# Side-chain swaps in a minibinder for a Planctomycetota phosphoesterase

The target is a phosphoesterase from Planctomycetota.

Target sequence: MQLAVRLFTRHYARVKLGILSDSHGRHERTNKAVQLLLANGASELAHCGDIETEQVIDQLAGITAHLVFGNCDPDWRVLSRYALGLGVLVQHPLARFECGGRAFAMTHGHDSDCVAAALKEGVDYLLHGHTHVCRDERHGATRIINPGALHRASEFTVALLDTDSDELQFLVVA

Starting binder sequence: MKYTIEDVKAEQKKINAQLRELVKIKPKLSEEGQKEADRQKQILKGEVKKFTKIYEKLEEEAAQ

In silico complex, binder last:
């Protein structure tokens, strides 16, 4: 107990993760989404793909952000170089990272083999997009989250995850 | 340009650290300070993009 508390203090900074997806080139709405997440205490971001433009990536500048590309990102290697230049953490088509002491996998969701591989790894959270529909479900010990979309959806949404409490909120983007 | 790929990555890392600091401090600034922080952020983003173009040219040269 006491050793675990000291290790958590050293290894697991309290982090709220902002999750967004499916921007489809809408950089102004993506900016609003990012500002909403920051205003609600997010210190890290995860973008689940379908970026399409450098202008969407620009909205992640100066923030610790993880990014994958989706099926609407055919020139993802060019976008990846751009994102890496801005310090965005790119791992495509499957990202693996730790945030707040929790294990994450992230993939866009259009490639069922990538989804299956991520689930087999036994991570705490699997993040995805693609369907443009909010999702918060369990598959075994893994929590599967889709933040919704910033384009072609009845409501535009992002998700805010408190990695300490495991509380998840969906936030509507105007 | 007399940059190596290593030089470009080092410069981008320095600029991105400044961008992160600006995002962190901006909410603590006055209204005038926040406008200046936004202006500085745009300048720094432009510099990172210039280095990204240099990186692309260096990769093209290495592929010859």
């Amino acid at each position: 107990m006491q050793l675990a508390v000291r290790l958590f203090t050293r290894h697991y900074a309290r982090v709220k993760l902002g999750i967004l997806s499916d921007s489809h080139g809408r950089h102004e709405r993506t900016n609003k989404a990012v500002q909403l997440l920051l205003a609600n205490g997010a210190s890290e971001l995860a973008h689940c793909g379908d970026i399409e433009t450098e202008q969407v990536i620009d909205q992640l500048a100066g923030i610790t952000a993880h990014l994958v590309f989706g099926n609407c990102d055919p020139d993802w290697r060019v976008l990846s170089r751009y994102a890496l230049g801005l310090g965005v953490l790119v791992q495509h088509p499957l990202a693996r990272f730790e945030c707040g002491g929790r294990a994450f996998a992230m993939t866009h969701g259009h490639d069922s083999d990538c989804v299956a591989a991520a689930l087999k790894e036994g991570v705490d959270y699997l993040l995805h997009g693609h369907t443009h529909v909010c999702r918060d479900e369990r598959h075994g010990a893994t929590r599967i989250i889709n933040p919704g979309a910033l384009h072609r959806a009845s409501e535009f949404t992002v998700a805010l995850l408190d990695t300490d409490s495991d509380e998840l909120q969906f936030l509507v983007v105007a | 340009m007399k940059y190596t790929i290593e030089d470009v990555k080092a410069e981008q890392k320095k600029i991105n650290a400044q961008l992160r600091e600006l995002v962190k401090i901006k909410p603590k600034l006055s209204e005038e300070g926040q406008k200046e922080a936004d202006r500085q952020k745009q300048i720094l983003k432009g510099e990172v993009k210039k280095f990204t173009k240099i990186y692309e040219k260096l990769e093209e040269e290495a592929a010859q």

All structures and outcomes here are computed predictions, and none has been measured in an assay.

## The charged side of helix 2

The first step is V23T+E59K. In the starting binder, V23 on helix 1 rests against target G62, and E59 on helix 2 forms a salt bridge with target R81. Under these swaps, the interface is predicted to become much weaker. The variant has no reliable bound position, so the start remains the parent sequence. Lysine probably repels R81, though a more polar side chain at 23 may also cost something.

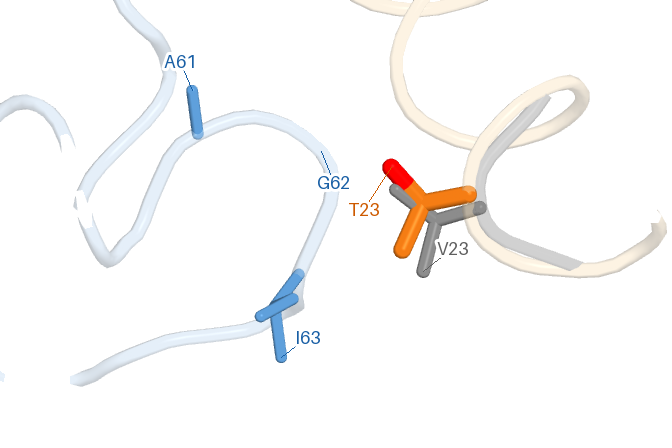
V23T laid onto the parent's pose near target A61, G62 and I63, with the old side chain gray, the new one orange and target residues blue. Dashes in these pictures mark polar contacts in a single prediction; the discussion ignores those that don't recur across predictions.

Next comes K49R+E56M, both on helix 2. Binder K49 forms a salt bridge with target D58 and both packs against and hydrogen-bonds to target Y82, while E56 only grazes target R81. Predicted binding improves, and the variant becomes the parent sequence. R49 keeps the lysine's contacts and adds a salt bridge to target E54, M56 lies against R81, and binder T52 now reaches Y82. Arginine's broad charged group can span neighboring acids, and methionine suits the hydrocarbon stem of R81, so either swap could explain the gain.

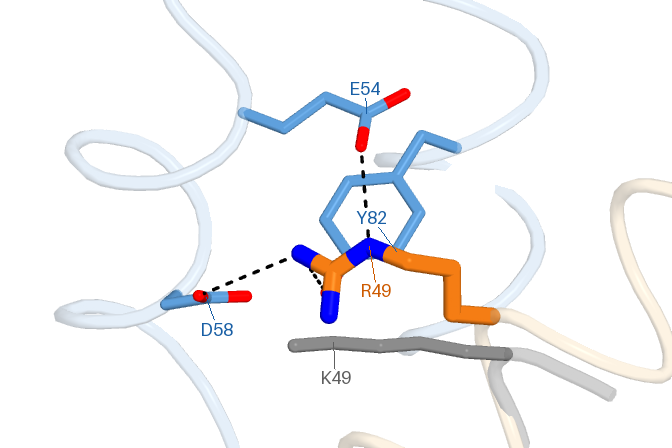
K49R beside target E54, D58 and Y82.

## The central patch and its acidic border

Q12F+K45F changes both helices. Binder Q12, on helix 1, touches target G85, and K45, on helix 2, lies over target D58 and A61. The predicted binding outlook is positive, and both swaps are carried forward. F12 stays on G85, while F45 adds target L86 to the lysine's contacts. Binder Y55 trades its hydrogen bond to target R81 for packing against target L84, and binder E59 gains packing against R81. The rings plausibly bury more nonpolar surface, though their contributions cannot be separated.

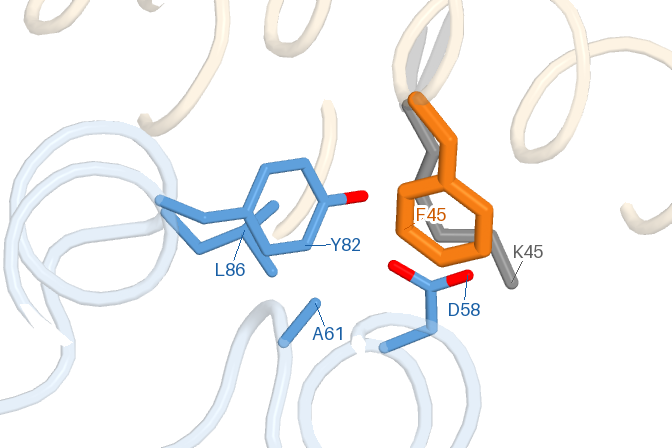
K45F with target D58, A61, Y82 and L86.

In F12A+R49K, the binder's ring over target G85 is replaced, along with the arginine engaging target E54, D58 and Y82. This variant is expected to bind far less avidly than the parent sequence and is set aside. A12 hardly reaches G85, and K49 touches E54 and Y82 without salt bridges or a hydrogen bond. Lost cover over G85 is a plausible cause, with the lysine's share uncertain.

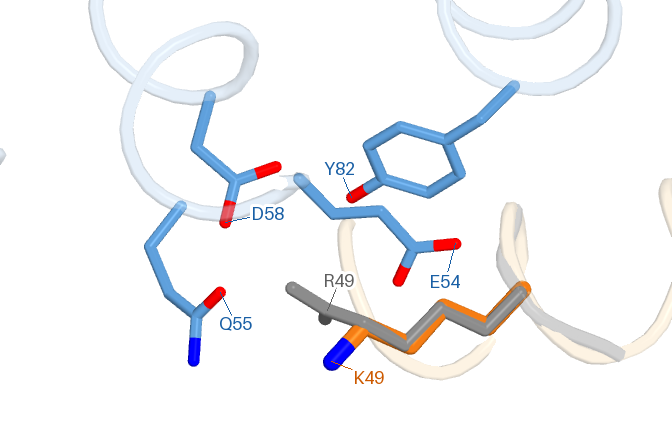
R49K among target E54, Q55, D58 and Y82.

Consider L19Q+R49F. Binder L19, on helix 1, lightly brushes target A61, G62 and L86, while R49 has its polar links to target E54, D58 and Y82. The pair hurts predicted binding badly and is dropped. No dependable complex emerges. Phenylalanine is probably a poor neighbor for the acids, and glutamine may disturb nonpolar packing around position 19.

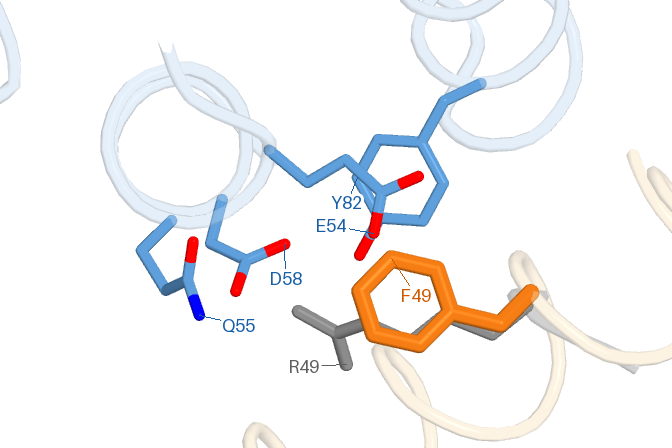
R49F laid onto the parent's pose, with target E54, Q55, D58 and Y82.

The following step is F45I+R49K. Binder F45 covers target D58, A61 and L86, one helical turn from R49 and its links to target E54, D58 and Y82. Under these swaps, the modelled interface becomes neither clearly stronger nor weaker, and the parent sequence stays. I45 loses L86 and K49 retains only packing against Y82. Binder V48 leaves Y82, while L19 gains target A61 and V23 gains target I63. The arginine's salt bridges thus seem dispensable here, which points to F12A as the likelier problem in F12A+R49K.

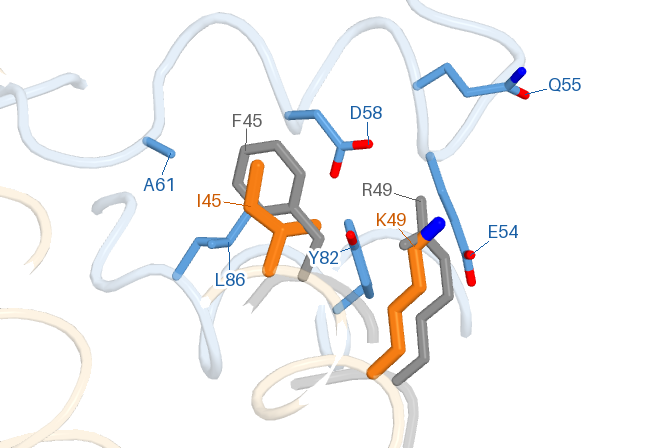
F45I+R49K with target E54, Q55, D58, A61, Y82 and L86.

R49I+T52Q alters the binder's contact with target E54, D58 and Y82, together with the threonine seated against target R81 and Y82. Predicted binding worsens sharply, and neither swap is kept. The binder cannot be placed with confidence. Isoleucine offers the acids no charge, and glutamine may be too long for the threonine's seat.

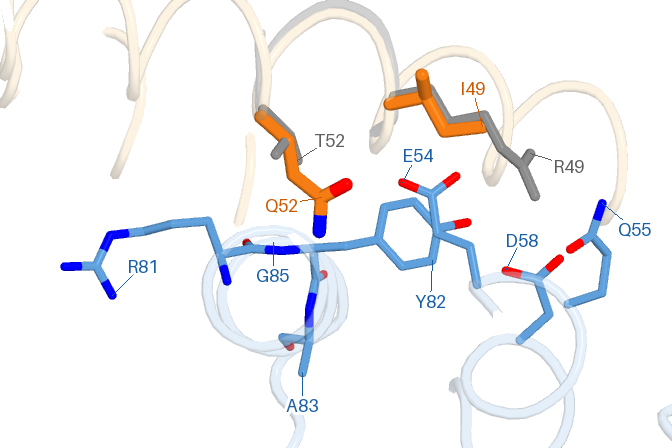
R49I+T52Q laid onto the parent's pose, with target E54, D58, R81 and Y82 among the residues drawn.

## From the R81 edge across to G62

Y55M+M56W sits toward the end of helix 2, where binder Y55 leans on target R81 and L84, and M56 on target V78 and R81. The predicted binding outlook is neutral, so the parent sequence is retained. W56 keeps the methionine's partners, but M55 makes no lasting contact. Binder E59 loses its packing against R81, and V23 picks up target I63. This edge appears tolerant, although opposing effects could be cancelling.

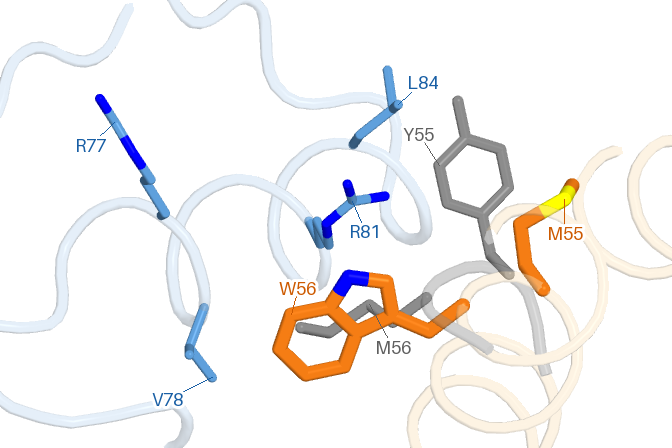
Y55M+M56W beside target R77, V78, R81 and L84.

V23Y+F45R replaces the binder's valine at target G62 and its ring over target D58, A61 and L86. The variant is expected to bind much less avidly than the parent sequence and is not kept. Y23 touches A61 and G62. R45 hydrogen-bonds to the backbone of D58 but gives up A61 and L86, and binder N16 loses its hydrogen bond to the backbone of target G85. A charge at 45 probably suits this nonpolar patch poorly, though the tyrosine's bulk may contribute.

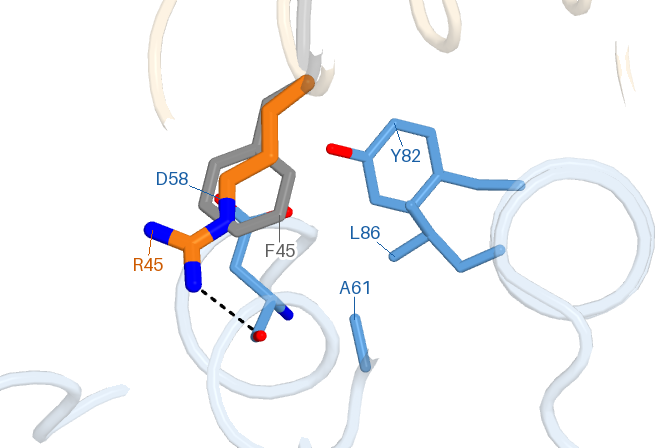
F45R with target D58, A61, Y82 and L86.

Now take R49L+E59R. Both binder residues form salt bridges, R49 with target E54 and D58, and E59 with target R81. The pair greatly harms predicted binding and is discarded. With no trustworthy pose, the explanation rests on chemistry: leucine removes a positive charge near the acids, while arginine at 59 likely repels R81.

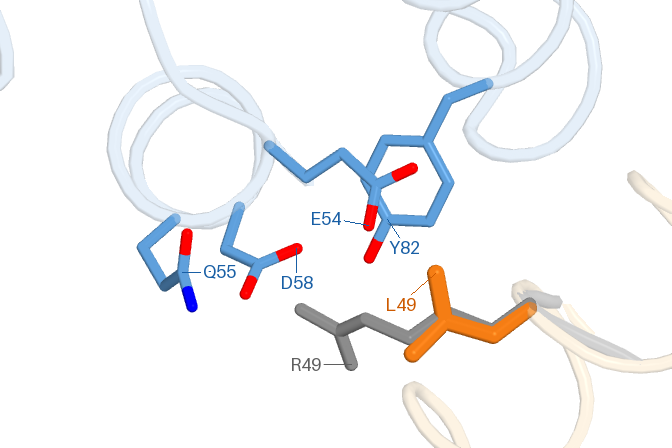
R49L laid onto the parent's pose, near target E54, Q55, D58 and Y82.

F12L+R49L puts leucine in place of both the binder's ring at target G85 and its arginine at target E54, D58 and Y82. Under these swaps, the interface is predicted to become far weaker, and the parent sequence stands. Again no convincing complex forms, this time with binder E59 intact. Suspicion falls on the nonpolar residue at 49, although losing the ring at 12 may matter too.

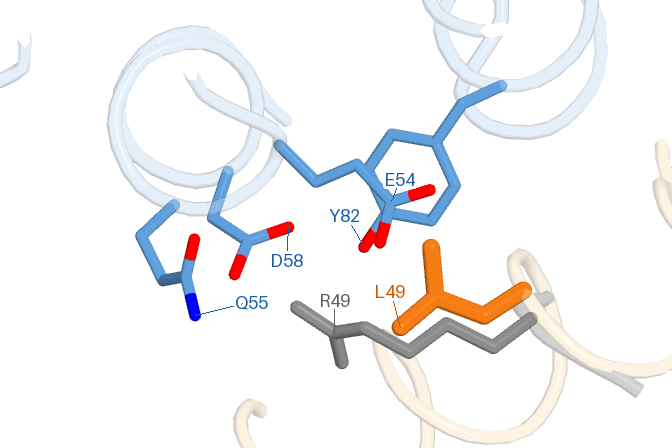
R49L from this variant, overlaid on the parent's pose with target E54, Q55, D58 and Y82.

R20E+E59V acts at opposite ends of the interface. Binder R20, on helix 1, contacts target G62, and E59 pairs with target R81. Computed binding worsens, so both swaps are left behind. E20 and V59 only skim their partners, and binder Y55 comes away from R81. The missing salt bridge is a likely cause, alongside reduced contact at G62.

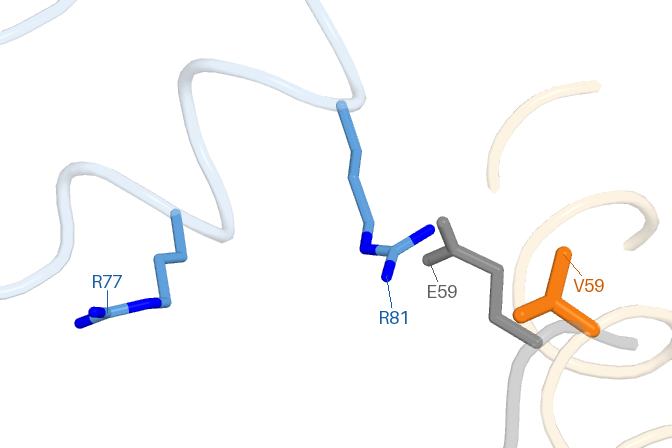
E59V near target R77 and R81.

## Around the target's helix end, R81 to L86

N16S+E59D shortens two binder side chains. N16, on helix 1, hydrogen-bonds to the backbone of target G85 and touches target L86, while E59 lies against target R81 and forms a salt bridge with it. The predicted binding outlook is positive, and this becomes the parent sequence. S16 keeps L86 without the hydrogen bond, and D59 keeps the salt bridge. Binder F12 gains target L84 as Y55 loses it, and binder L19 settles onto L86. A smaller residue at 16 may let helix 1 sit closer, but the aspartate could share the credit.

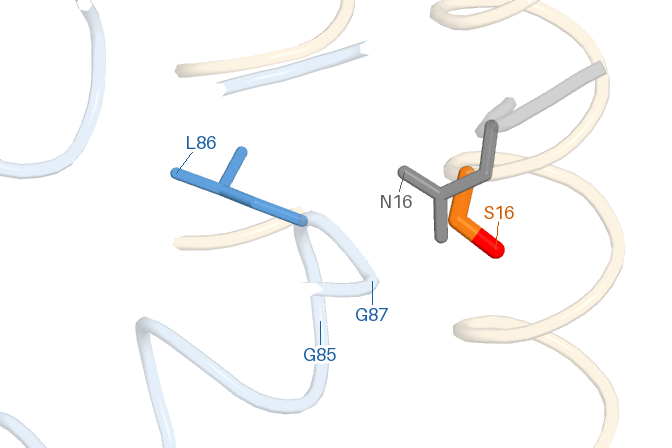
N16S beside target G85, L86 and G87.

F12I+I15M stays on helix 1, where binder F12 now covers target L84 and G85, and I15 just brushes G85. The variant is expected to bind far less avidly than the parent sequence and is dropped. Its placement on the target is unresolved. A flat ring probably fits the exposed backbone at glycine better than branched isoleucine does, though an effect of M15 cannot be excluded.

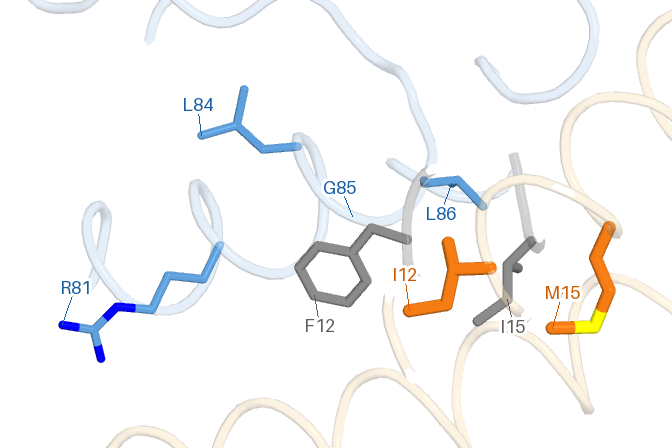
F12I+I15M with target R81, L84, G85 and L86.

Turn to V48I+T52I on helix 2. Binder V48 nestles among target Y82, G85 and L86, and T52 meets target R81 and Y82. These swaps severely hurt predicted binding and are not adopted. There is no reliable pose to inspect. Both add bulk, so crowding against the target helix is a reasonable guess.

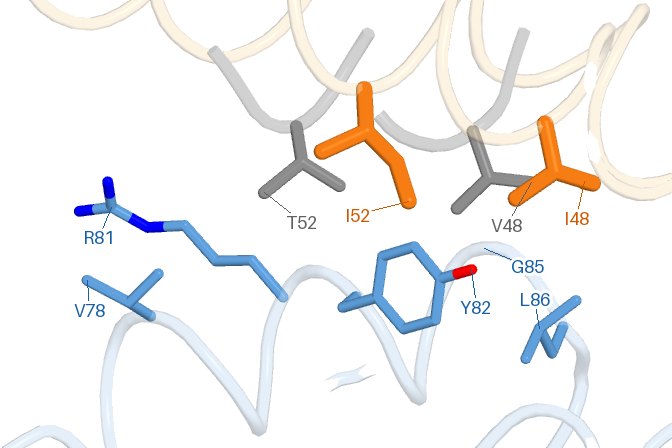
V48I+T52I facing target V78, R81, Y82, G85 and L86.

S16R+V23Y changes the binder's serine at target L86 and its valine at target G62. Under this pair, the modelled interface becomes weaker, and the parent sequence is unchanged. R16 hydrogen-bonds to the backbone of target L84 and touches target G85, L86 and G87, while Y23 adds target A61. However, binder L19 loses L86 and R20 loses G62. The larger side chains may prop helix 1 away from the target, making their own contacts at their neighbors' expense.

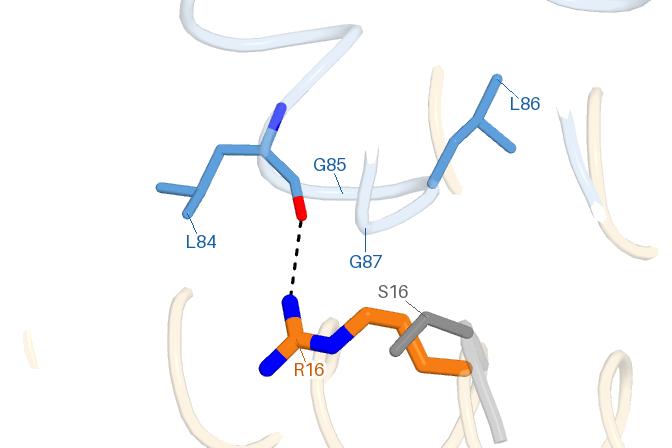
S16R with target L84, G85, L86 and G87.

V48A+R49I swaps adjacent binder residues. V48 sits against target Y82, G85 and L86, and R49, in this parent's model, only packs against Y82. Predicted binding worsens greatly, and the variant is set aside. No bound arrangement is well supported. Alanine may leave a hollow at the center, and isoleucine again removes a positive charge near the target's acids.

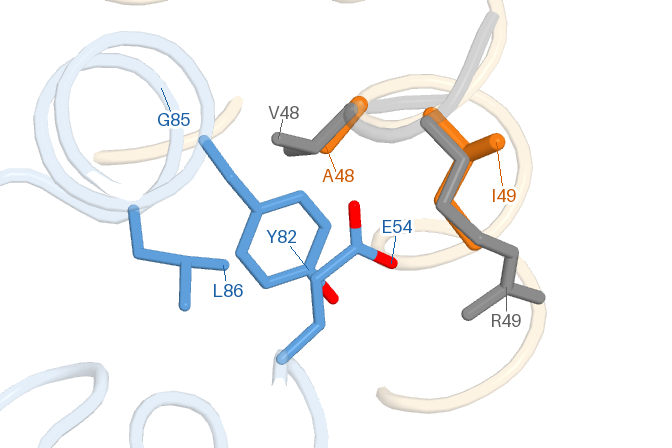
V48A+R49I laid onto the parent's pose, with target E54, Y82, G85 and L86.

T52V+D59I replaces the binder's threonine against target R81 and Y82, and its aspartate paired with R81. The predicted binding outlook is negative, and neither swap is carried forward. V52 keeps both partners, but I59 scarcely reaches R81, and binder M56 loses target V78. Since valine closely matches threonine's shape, the lost salt bridge is the likelier cause, though it is not isolated.

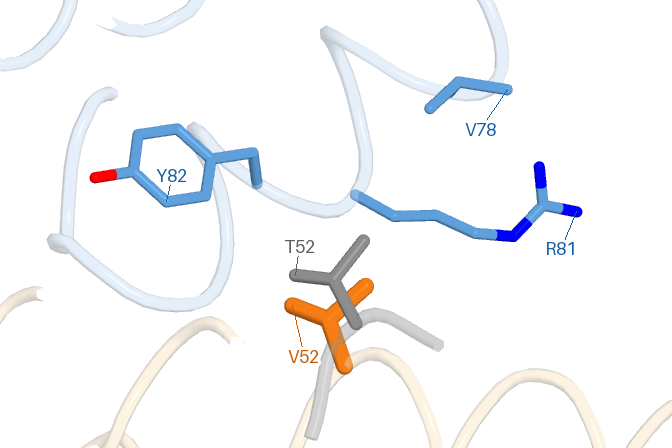
T52V beside target V78, R81 and Y82.

## The whole interface

The best design carries Q12F+N16S+K45F+K49R+E56M+E59D. It is predicted to bind far better than the start, with a confidently modelled interface.

Final binder sequence: MKYTIEDVKAEFKKISAQLRELVKIKPKLSEEGQKEADRQKQILFGEVRKFTKIYMKLDEEAAQ

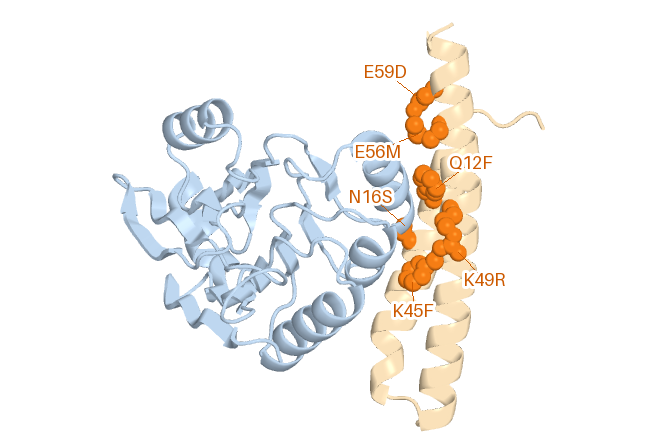
The final complex, with the target pale blue, the binder pale orange and side chains that differ from the start as orange spheres.

The predictions favor close nonpolar packing around target Y82, L84, G85 and L86, flanked by complementary charges. Because every step pairs two swaps, preferences at single positions are inferences.

On binder helix 1, they favor an aromatic ring at 12 over target L84 and G85, a small residue at 16 and leucine at 19 against target L86, and R20 and V23 at target G62. Variants with alanine, leucine or isoleucine at 12, or tyrosine at 23, all fare worse.

On binder helix 2, they favor a hydrophobic residue at 45, with the compact V48 and T52 left at their present size. Position 49 does best with a positive side chain, even though its salt bridges to target E54 and D58 are absent from the final model. Positions 55 and 56 appear more forgiving of different large, mostly nonpolar residues, while 59 needs an acid to meet target R81. The most consistent predicted liabilities are a nonpolar residue at 49 and a neutral or positive one at 59.